# Designing a minibinder against an Actinomycetota Rieske protein

The target is a Rieske (2Fe-2S) protein from an Actinomycetota bacterium, possibly a single domain of it. Rieske proteins use an iron-sulfur cluster to transfer electrons.

Target sequence: MPTHRVPGFTAPAPGDLTTVDVAGRKLAVTVEDGQAYAFDDACTHMRCSLSGGEVEDGAVICPCHFAAFDLATGAVRSGPAEEPLRCYRAQLADGTLVLEVPE

The starting design is a helical minibinder of 75 residues: SRERKLALAVRIFGKQPRRRQEELLDLHGRYLRFLETGDESLVTADERSAVESNFSPEGVREFYARASAVYERNR

The two are predicted to dock like this:
Amino acid sequence: MPTHRVPGFTAPAPGDLTTVDVAGRKLAVTVEDGQAYAFDDACTHMRCSLSGGEVEDGAVICPCHFAAFDLATGAVRSGPAEEPLRCYRAQLADGTLVLEVPE
Amino acid sequence: SRERKLALAVRIFGKQPRRRQEELLDLHGRYLRFLETGDESLVTADERSAVESNFSPEGVREFYARASAVYERNR
């Protein structure tokens, strides 16, 4: 699995998300309790941008119809989405976001 | 809880661009009129399912009221 480094990464405020473009993919990224989480930015319901939503109680909530996905696993916690998010291993190392993204 | 979900939805609503806010108010407003009139042409099946995934009828009314207040405050 290729490792991608995003130096100078500014973590979003707690509960917020930002995006990165890595390996031709647009990913949403959030930081919860010092842990980075990365997943596809497109909601599995209607492909709305999850980075416009919010993180609450270990879930990301889509801004279009409020579908909720578990941050750690991408599992659907509440609809209308029916398919899980694809999640990618992410970690912060000295101001660098380190991602494992297939190509 | 019900109140926590409503507060979260309203908070997310407030962060959206104005065009997205208008789309959300339009959707939920049409759903409320569907409930009042029974006119199925007001919402598609997909739109109805999306709304009902999140809210009871009472929840939609409350979301619509709170979201409308946020929208009007930012005129």
């Amino acid at each position: 699995m290729p490792t991608h480094r995003v130096p100078g990464f500014t973590a979003p405020a707690p509960g917020d998300l930002t995006t990165v473009d890595v390996a031709g993919r647009k990913l949403a990224v959030t930081v919860e309790d010092g842990q980075a989480y990365a997943f596809d930015d497109a909601c599995t319901h209607m492909r709305c941008s999850l980075s416009g939503g919010e993180v609450e109680d270990g879930a990301v909530i889509c801004p279009c119809h409020f579908a909720a996905f578990d941050l750690a696993t991408g599992a659907v916690r509440s609809g209308p989405a029916e398919e899980p998010l694809r999640c990618y291993r992410a970690q912060l190392a000295d101001g660098t976001l380190v991602l494992e993204v297939p190509e | 809880s019900r109140e926590r979900k409503l507060a979260l939805a309203v908070r997310i609503f407030g962060k959206q661009p104005r065009r997205r806010q208008e789309e959300l108010l339009d959707l939920h407003g049409r759903y409320l009129r569907f409930l009042e009139t029974g006119d199925e042409s007001l919402v598609t099946a997909d739109e109805r399912s999306a709304v009902e995934s999140n809210f009871s009828p009472e929840g939609v009314r409350e979301f619509y009221a709170r979201a409308s207040a946020v929208y009007e405050r930012n005129r």

The site on the target is mostly loops and strands. It includes an acidic edge (Glu54, Glu56, Asp57), a largely nonpolar patch (Ile61, Pro63, Cys64, Phe66) and a flank formed by His45, His65, Gly79 and Pro80. All structures and outcomes here are computer predictions of binding, and none comes from a measurement.

Each round modifies the running best. Substituted residues always belong to the binder.

## The rim of the nonpolar patch

Round 1 changes Ala9 to Asn in helix 1, and the variant is predicted to perform better than the starting design. Both side chains lie against the target's Phe66. The larger Asn may cover more of the ring, but no new contact explains the gain. This variant becomes the running best.

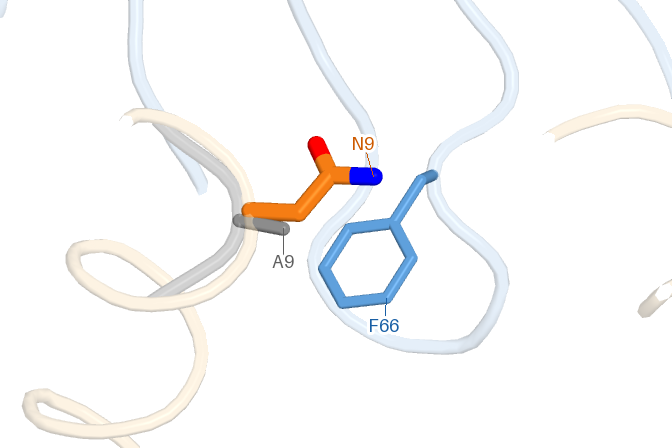
Ala9 to Asn beside the target's Phe66, with the old side chain in gray, the new one in orange and target residues in blue. Here and below, any dashes link polar atoms that lie close in one sampled model; the text counts only contacts that most of the models share.

In round 2, with Arg20 to Tyr in helix 2, modelled binding appears diminished. Arg rests on the target's Cys64, whereas Tyr finds no stable partner, perhaps because its rigid ring cannot follow the path of the flexible Arg chain. Arg20 stays.

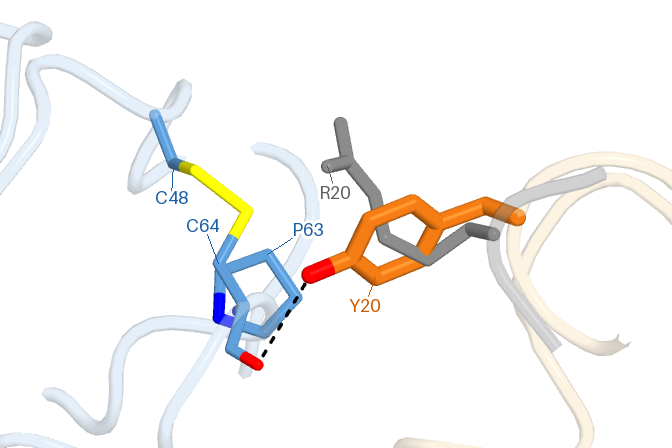
Arg20 to Tyr near the target's Cys48, Pro63 and Cys64.

## Polar contacts on either side of the patch

Round 3 combines Arg11 to His in helix 1 with Asn54 to Met in helix 3, and the pair is strongly detrimental to predicted binding. The variant has no reliable placement on the target, so its contacts are unknown. Previously, Arg11 forms salt bridges with the target's Glu54 and Glu56, while Asn54 hydrogen-bonds to the His65 backbone and leans on Phe66. His is short and mostly uncharged, and Met cannot donate a side-chain hydrogen bond, so either could be responsible. Neither is kept.

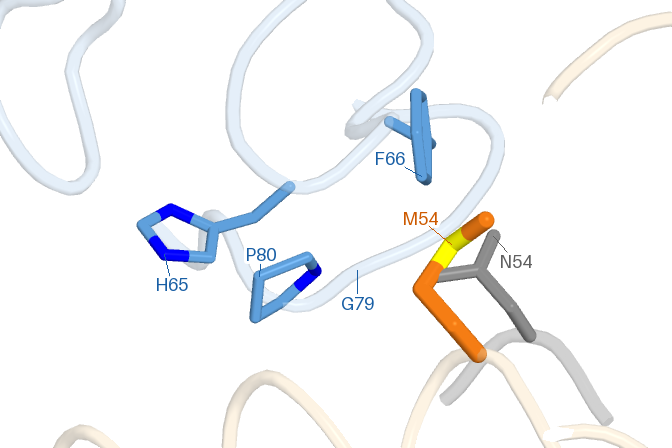
Asn54 to Met with the target's His65, Phe66, Gly79 and Pro80.

Round 4 makes Arg20 to Gln and, in helix 3, Ser49 to Arg, and the variant's predicted affinity increases greatly. Gln20 trades contact with the target's Cys64 for a hydrogen bond to the Pro63 backbone. Where Ser49 has no lasting contact, Arg reaches the backbone of Pro80 and forms a salt bridge with Glu82. The binder's Asp46 also gains a hydrogen bond to the target's His45. The credit cannot be divided between the substitutions, and both enter the running best.

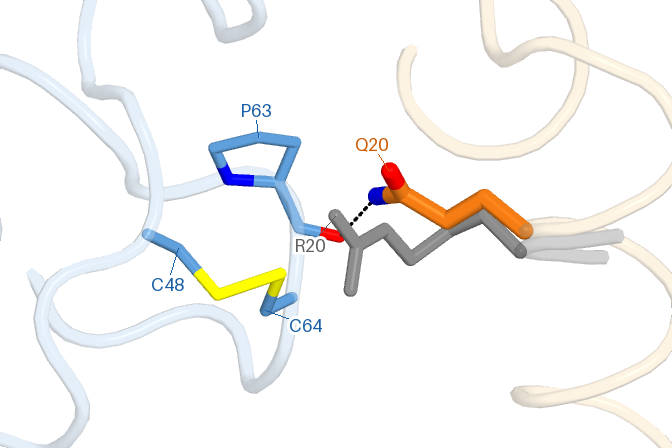
Arg20 to Gln near the target's Cys48, Pro63 and Cys64.

Round 5 pairs Gln20 to His with Asp46 to Ala in helix 3, and the variant is predicted to perform worse than the running best. His20 keeps the backbone hydrogen bond and adds packing against the target's Pro63 and Cys64, but Ala46 cannot bond to His45. That loss is the more visible explanation, though it is not tested alone. The pair is dropped.

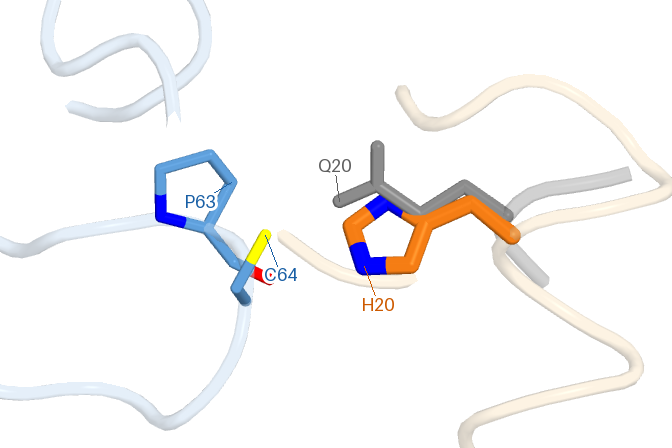
Gln20 to His beside the target's Pro63 and Cys64.

In round 6, with Asn54 to Met alone, modelled binding appears greatly diminished. In the running best, Asn54 hydrogen-bonds to the backbone of the target's His65 and Gly79. Met retains only the contact with Phe66, and the binder's neighbouring Phe55 loses its own contact with that ring. The position seems to need a polar group that can pair with the backbone, which may also explain part of round 3. Asn54 stays.

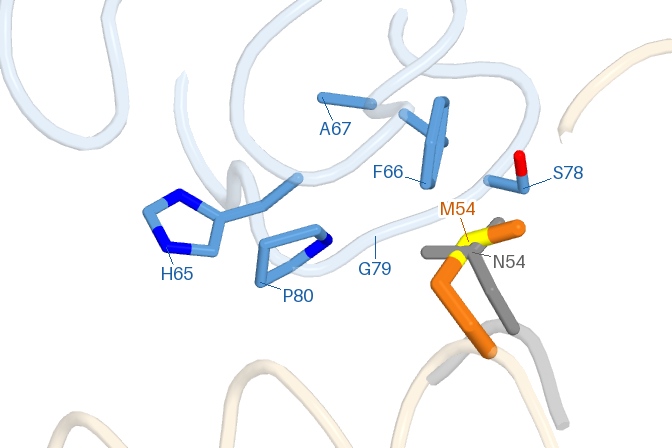
Asn54 to Met among the target's His65, Phe66, Gly79 and Pro80.

## Helix 1 and the contacts around Pro63

Round 7 makes Ile12 to Val and Lys15 to Met, both in helix 1, and together they are strongly detrimental to predicted binding. Val still touches the target's Ile61, Pro63 and Phe66 but no longer reaches Glu54. Met15 lies against Glu54, without Lys's salt bridges to Asp16 and Glu54 or its hydrogen bond to the Gly53 backbone. Reduced packing and lost charge could both contribute, and a new hydrogen bond from the binder's Lys5 to the target's Ser78 does not compensate. Neither substitution is kept.

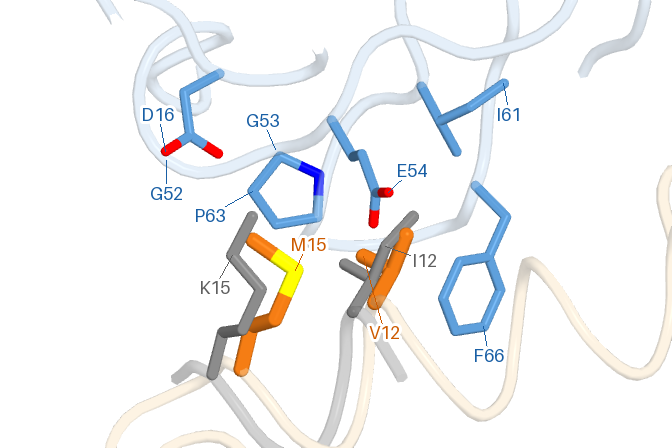
Ile12 to Val and Lys15 to Met, facing the target's Asp16, Glu54, Ile61, Pro63 and Phe66.

Round 8 combines Lys5 to Glu in helix 1 with Gln16 to Val in the following loop, and predicted affinity decreases. Lys5 only grazes the target's Ser78, and Glu makes no lasting contact. Gln16 hydrogen-bonds to the Gly52 backbone and rests on Pro63, while the short, nonpolar Val hardly reaches either. Position 16 gives up more, although extra negative charge near an acidic target may also matter. The running best is unchanged.

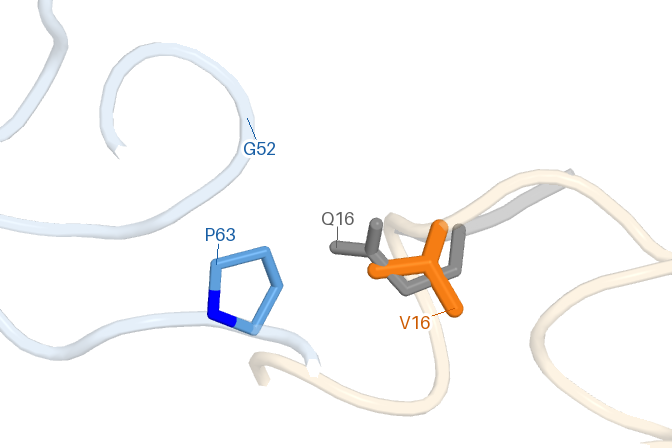
Gln16 to Val near the target's Gly52 and Pro63.

Round 9 makes Leu24 to Met in helix 2 and Asp46 to Asn, and the variant is predicted to fall short of the running best. Leu only brushes the target's Pro63 and Cys64, while Met settles against Phe66. Asn46 loses the bond to His45 despite resembling Asp in shape. Together with round 5, this suggests that the carboxylate matters. Both substitutions are set aside.

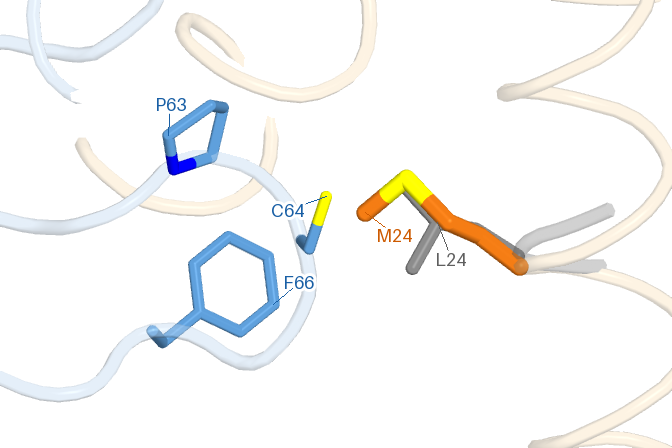
Leu24 to Met near the target's Pro63, Cys64 and Phe66.

In round 10, with Ile12 to Lys, modelled binding appears severely diminished. The variant has no dependable bound position. Ile12 sits in the middle of the interface against the target's Glu54, Ile61, Pro63 and Phe66. Burying a charge in this largely nonpolar spot is probably costly, even with a glutamate nearby. Ile12 stays.

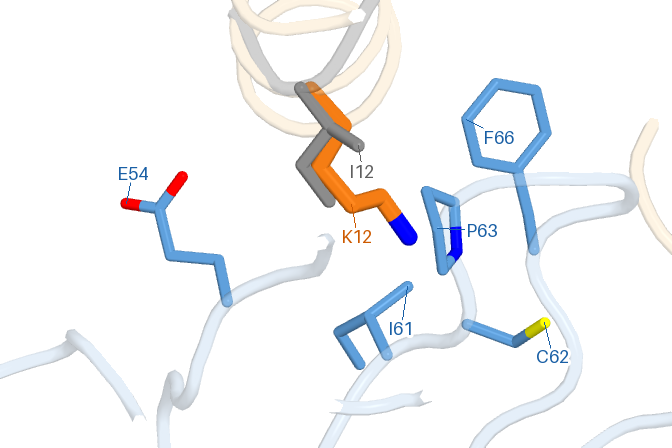
Ile12 to Lys, laid onto the earlier design's pose, with the target's Glu54, Ile61, Pro63 and Phe66.

## The binder's outer surface and the acidic edge

Round 11 makes Arg18 to Glu in helix 2 and Ser56 to Asp in the loop after helix 3, and the pair is beneficial to predicted binding. Neither position has a steady target contact before or after. Elsewhere, the binder's Lys15 gains packing on Glu54 and Leu24 on Phe66, while Asn54 loses its bond to Gly79 and Phe55 leaves Phe66. The effect seems indirect, and these contacts do not clearly explain it. Both substitutions join the running best.

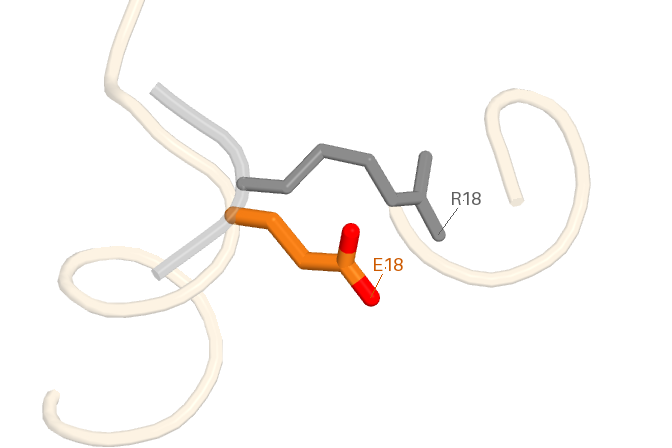
Arg18 to Glu, with no target residue close enough to be drawn.

Round 12 combines Arg11 to Leu with Gln20 to Thr, and predicted affinity decreases sharply. Leu scarcely reaches the target's Glu54 and cannot replace Arg's salt bridges to Glu54 and Glu56. Gln20 by now only skims Pro63 and Cys64, and Thr has no stable contact. The binder shifts on the target, losing the Lys15 and Leu24 packing and the Asp46 bond to His45. The missing charge at position 11 is the likelier cause, and neither substitution is kept.

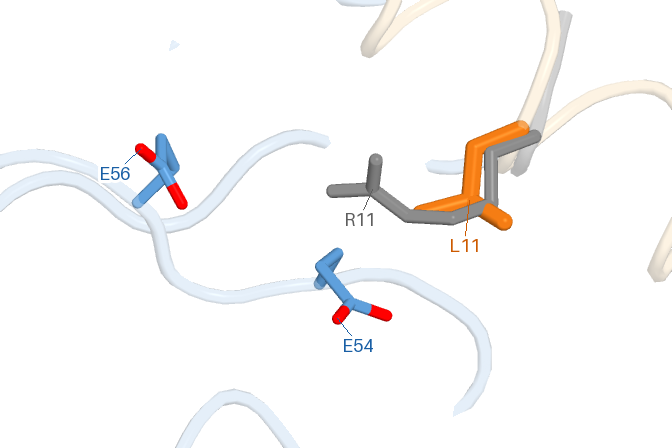
Arg11 to Leu opposite the target's Glu54 and Glu56.

Round 13 pairs Leu8 to Gln in helix 1 with Asp46 to Asn, and the variant is predicted to perform far worse than the running best. Leu8 packs against the target's Glu56 and Ile61. Gln keeps the Ile61 contact and hydrogen-bonds to Glu56, but Asn46 again lets go of His45, and Lys15 stops packing on Glu54. The drop exceeds that of round 9, hinting that position 8 prefers a nonpolar side chain, although the two rounds start from different designs. The pair is dropped.

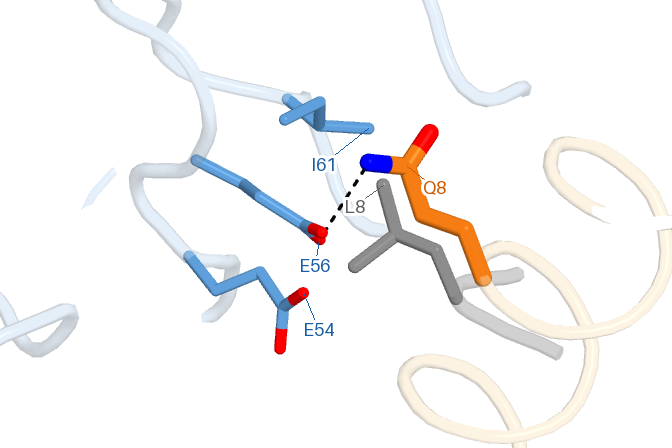
Leu8 to Gln beside the target's Glu54, Glu56 and Ile61.

In round 14, with Gln20 to Arg and Arg48 to Leu in helix 3, modelled binding appears diminished. Arg20 regains its original contact with the target's Cys64, where Gln only brushes the surface. Position 48 has no steady target contact with either side chain. The contacts do not account for the decline, and the running best stands.

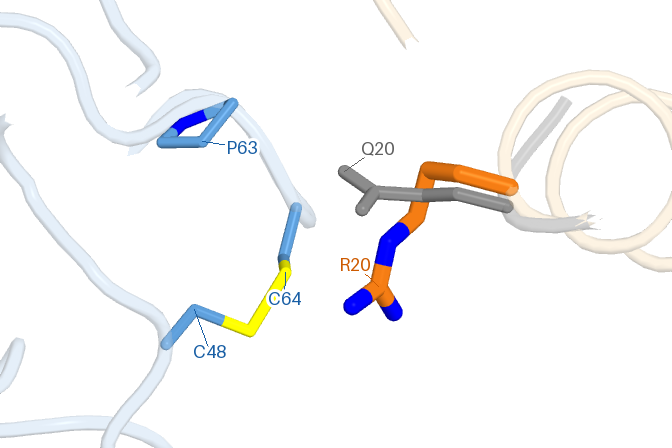
Gln20 to Arg near the target's Cys48, Pro63 and Cys64.

Round 15 makes Arg11 to Leu and Gln20 to Glu, a combination that is strongly detrimental to predicted binding. The salt bridges to the target's Glu54 and Glu56 disappear again, Glu20 finds no partner, and Lys15 loses its packing on Glu54. Every variant lacking Arg11 drops steeply, which points to that residue, although it is never changed alone. Both substitutions are discarded.

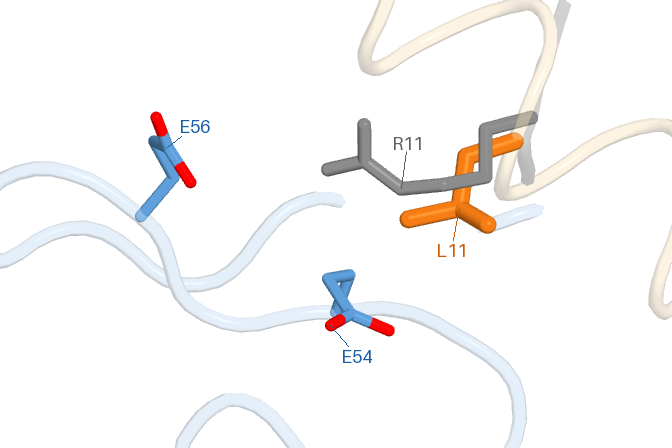
Arg11 to Leu facing the target's Glu54 and Glu56.

## Around Phe66

Round 16 changes Leu24 to Gln, and predicted affinity decreases sharply. Gln gains a hydrogen bond to the backbone of the target's Cys64 but gives up Leu's packing against Phe66, and Lys15 no longer packs on Glu54. Nonpolar cover for the ring appears to be worth more here than the new bond. Leu24 stays.

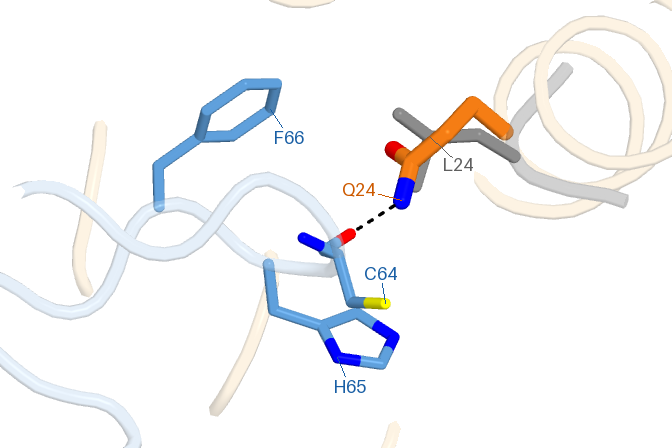
Leu24 to Gln beside the target's Cys64, His65 and Phe66.

Round 17 makes Asn9 to Gln and Asn54 to Gln, and the variant is predicted to perform on par with the running best. Both residues remain against the target's Phe66. Gln54 keeps the hydrogen bond to the His65 backbone and adds bonds to the backbone of Phe66 and Gly79. Retaining the amide seems to preserve what Met loses, but the added bonds bring no net gain. The running best is retained.

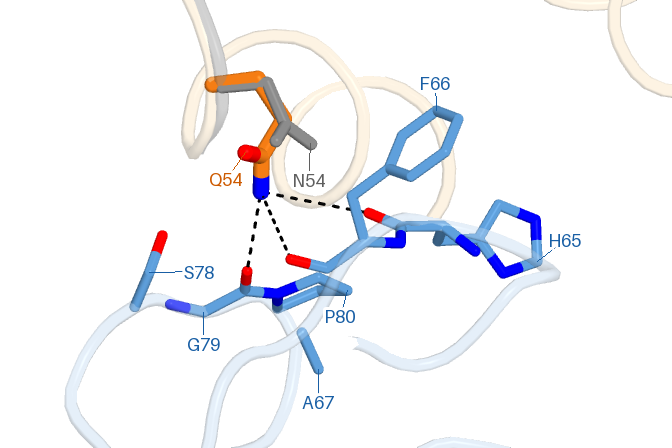
Asn54 to Gln among the target's His65, Phe66, Gly79 and Pro80.

In round 18, with Lys5 to His and Ile12 to Lys, modelled binding appears greatly diminished. The variant cannot be placed on the target with confidence. Lys5 has only a glancing contact with the target's Ser78 to lose, whereas Ile12 sits against Glu54, Ile61, Pro63 and Phe66. Ile12 to Lys does the same alone in round 10, so it is probably sufficient here. Neither is kept.

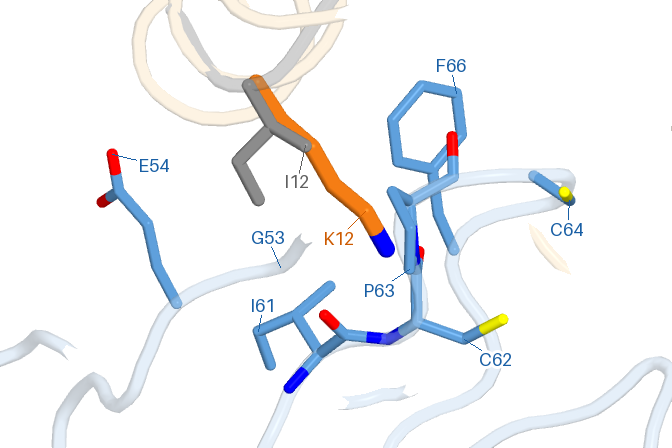
Ile12 to Lys, laid onto the earlier design's pose, near the target's Glu54, Ile61, Pro63 and Phe66.

## The whole interface

The best design overall comes from round 11: SRERKLALNVRIFGKQPERQQEELLDLHGRYLRFLETGDESLVTADERRAVESNFDPEGVREFYARASAVYERNR

It carries Ala9 to Asn, Arg18 to Glu, Arg20 to Gln, Ser49 to Arg and Ser56 to Asp. It is predicted to bind far better than the starting design, and its interface is modelled with confidence. The bonds that Gln20 and Arg49 make in round 4 do not persist in this model, so their contribution is uncertain.

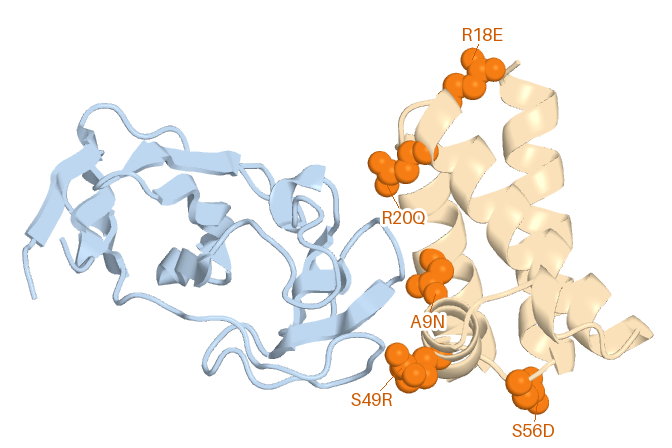
The final complex, with the target in pale blue, the binder in pale orange and side chains that differ from the start as orange spheres.

The predictions favor a nonpolar centre, with the binder's Ile12 and Leu24, and probably Leu8, covering the target's patch around Ile61, Pro63 and Phe66. Asn suits position 9 at the rim better than Ala. Along the acidic edge, they favor long, positively charged side chains at positions 11 and 15. Arg4, which is never varied, also pairs with the target's Glu56 and Asp57.

Around this centre, the predictions favor an amide at binder position 54 for the target's His65 backbone. With less certainty, they favor Gln16 for the Gly52 backbone and Asp46 for His45. The substitutions to avoid are Lys at 12, Gln at 24, Met at 54, Tyr at 20 and, probably, any that remove the charge at 11, 15 or 46. An added hydrogen bond is not expected to help if it costs nonpolar packing at the centre.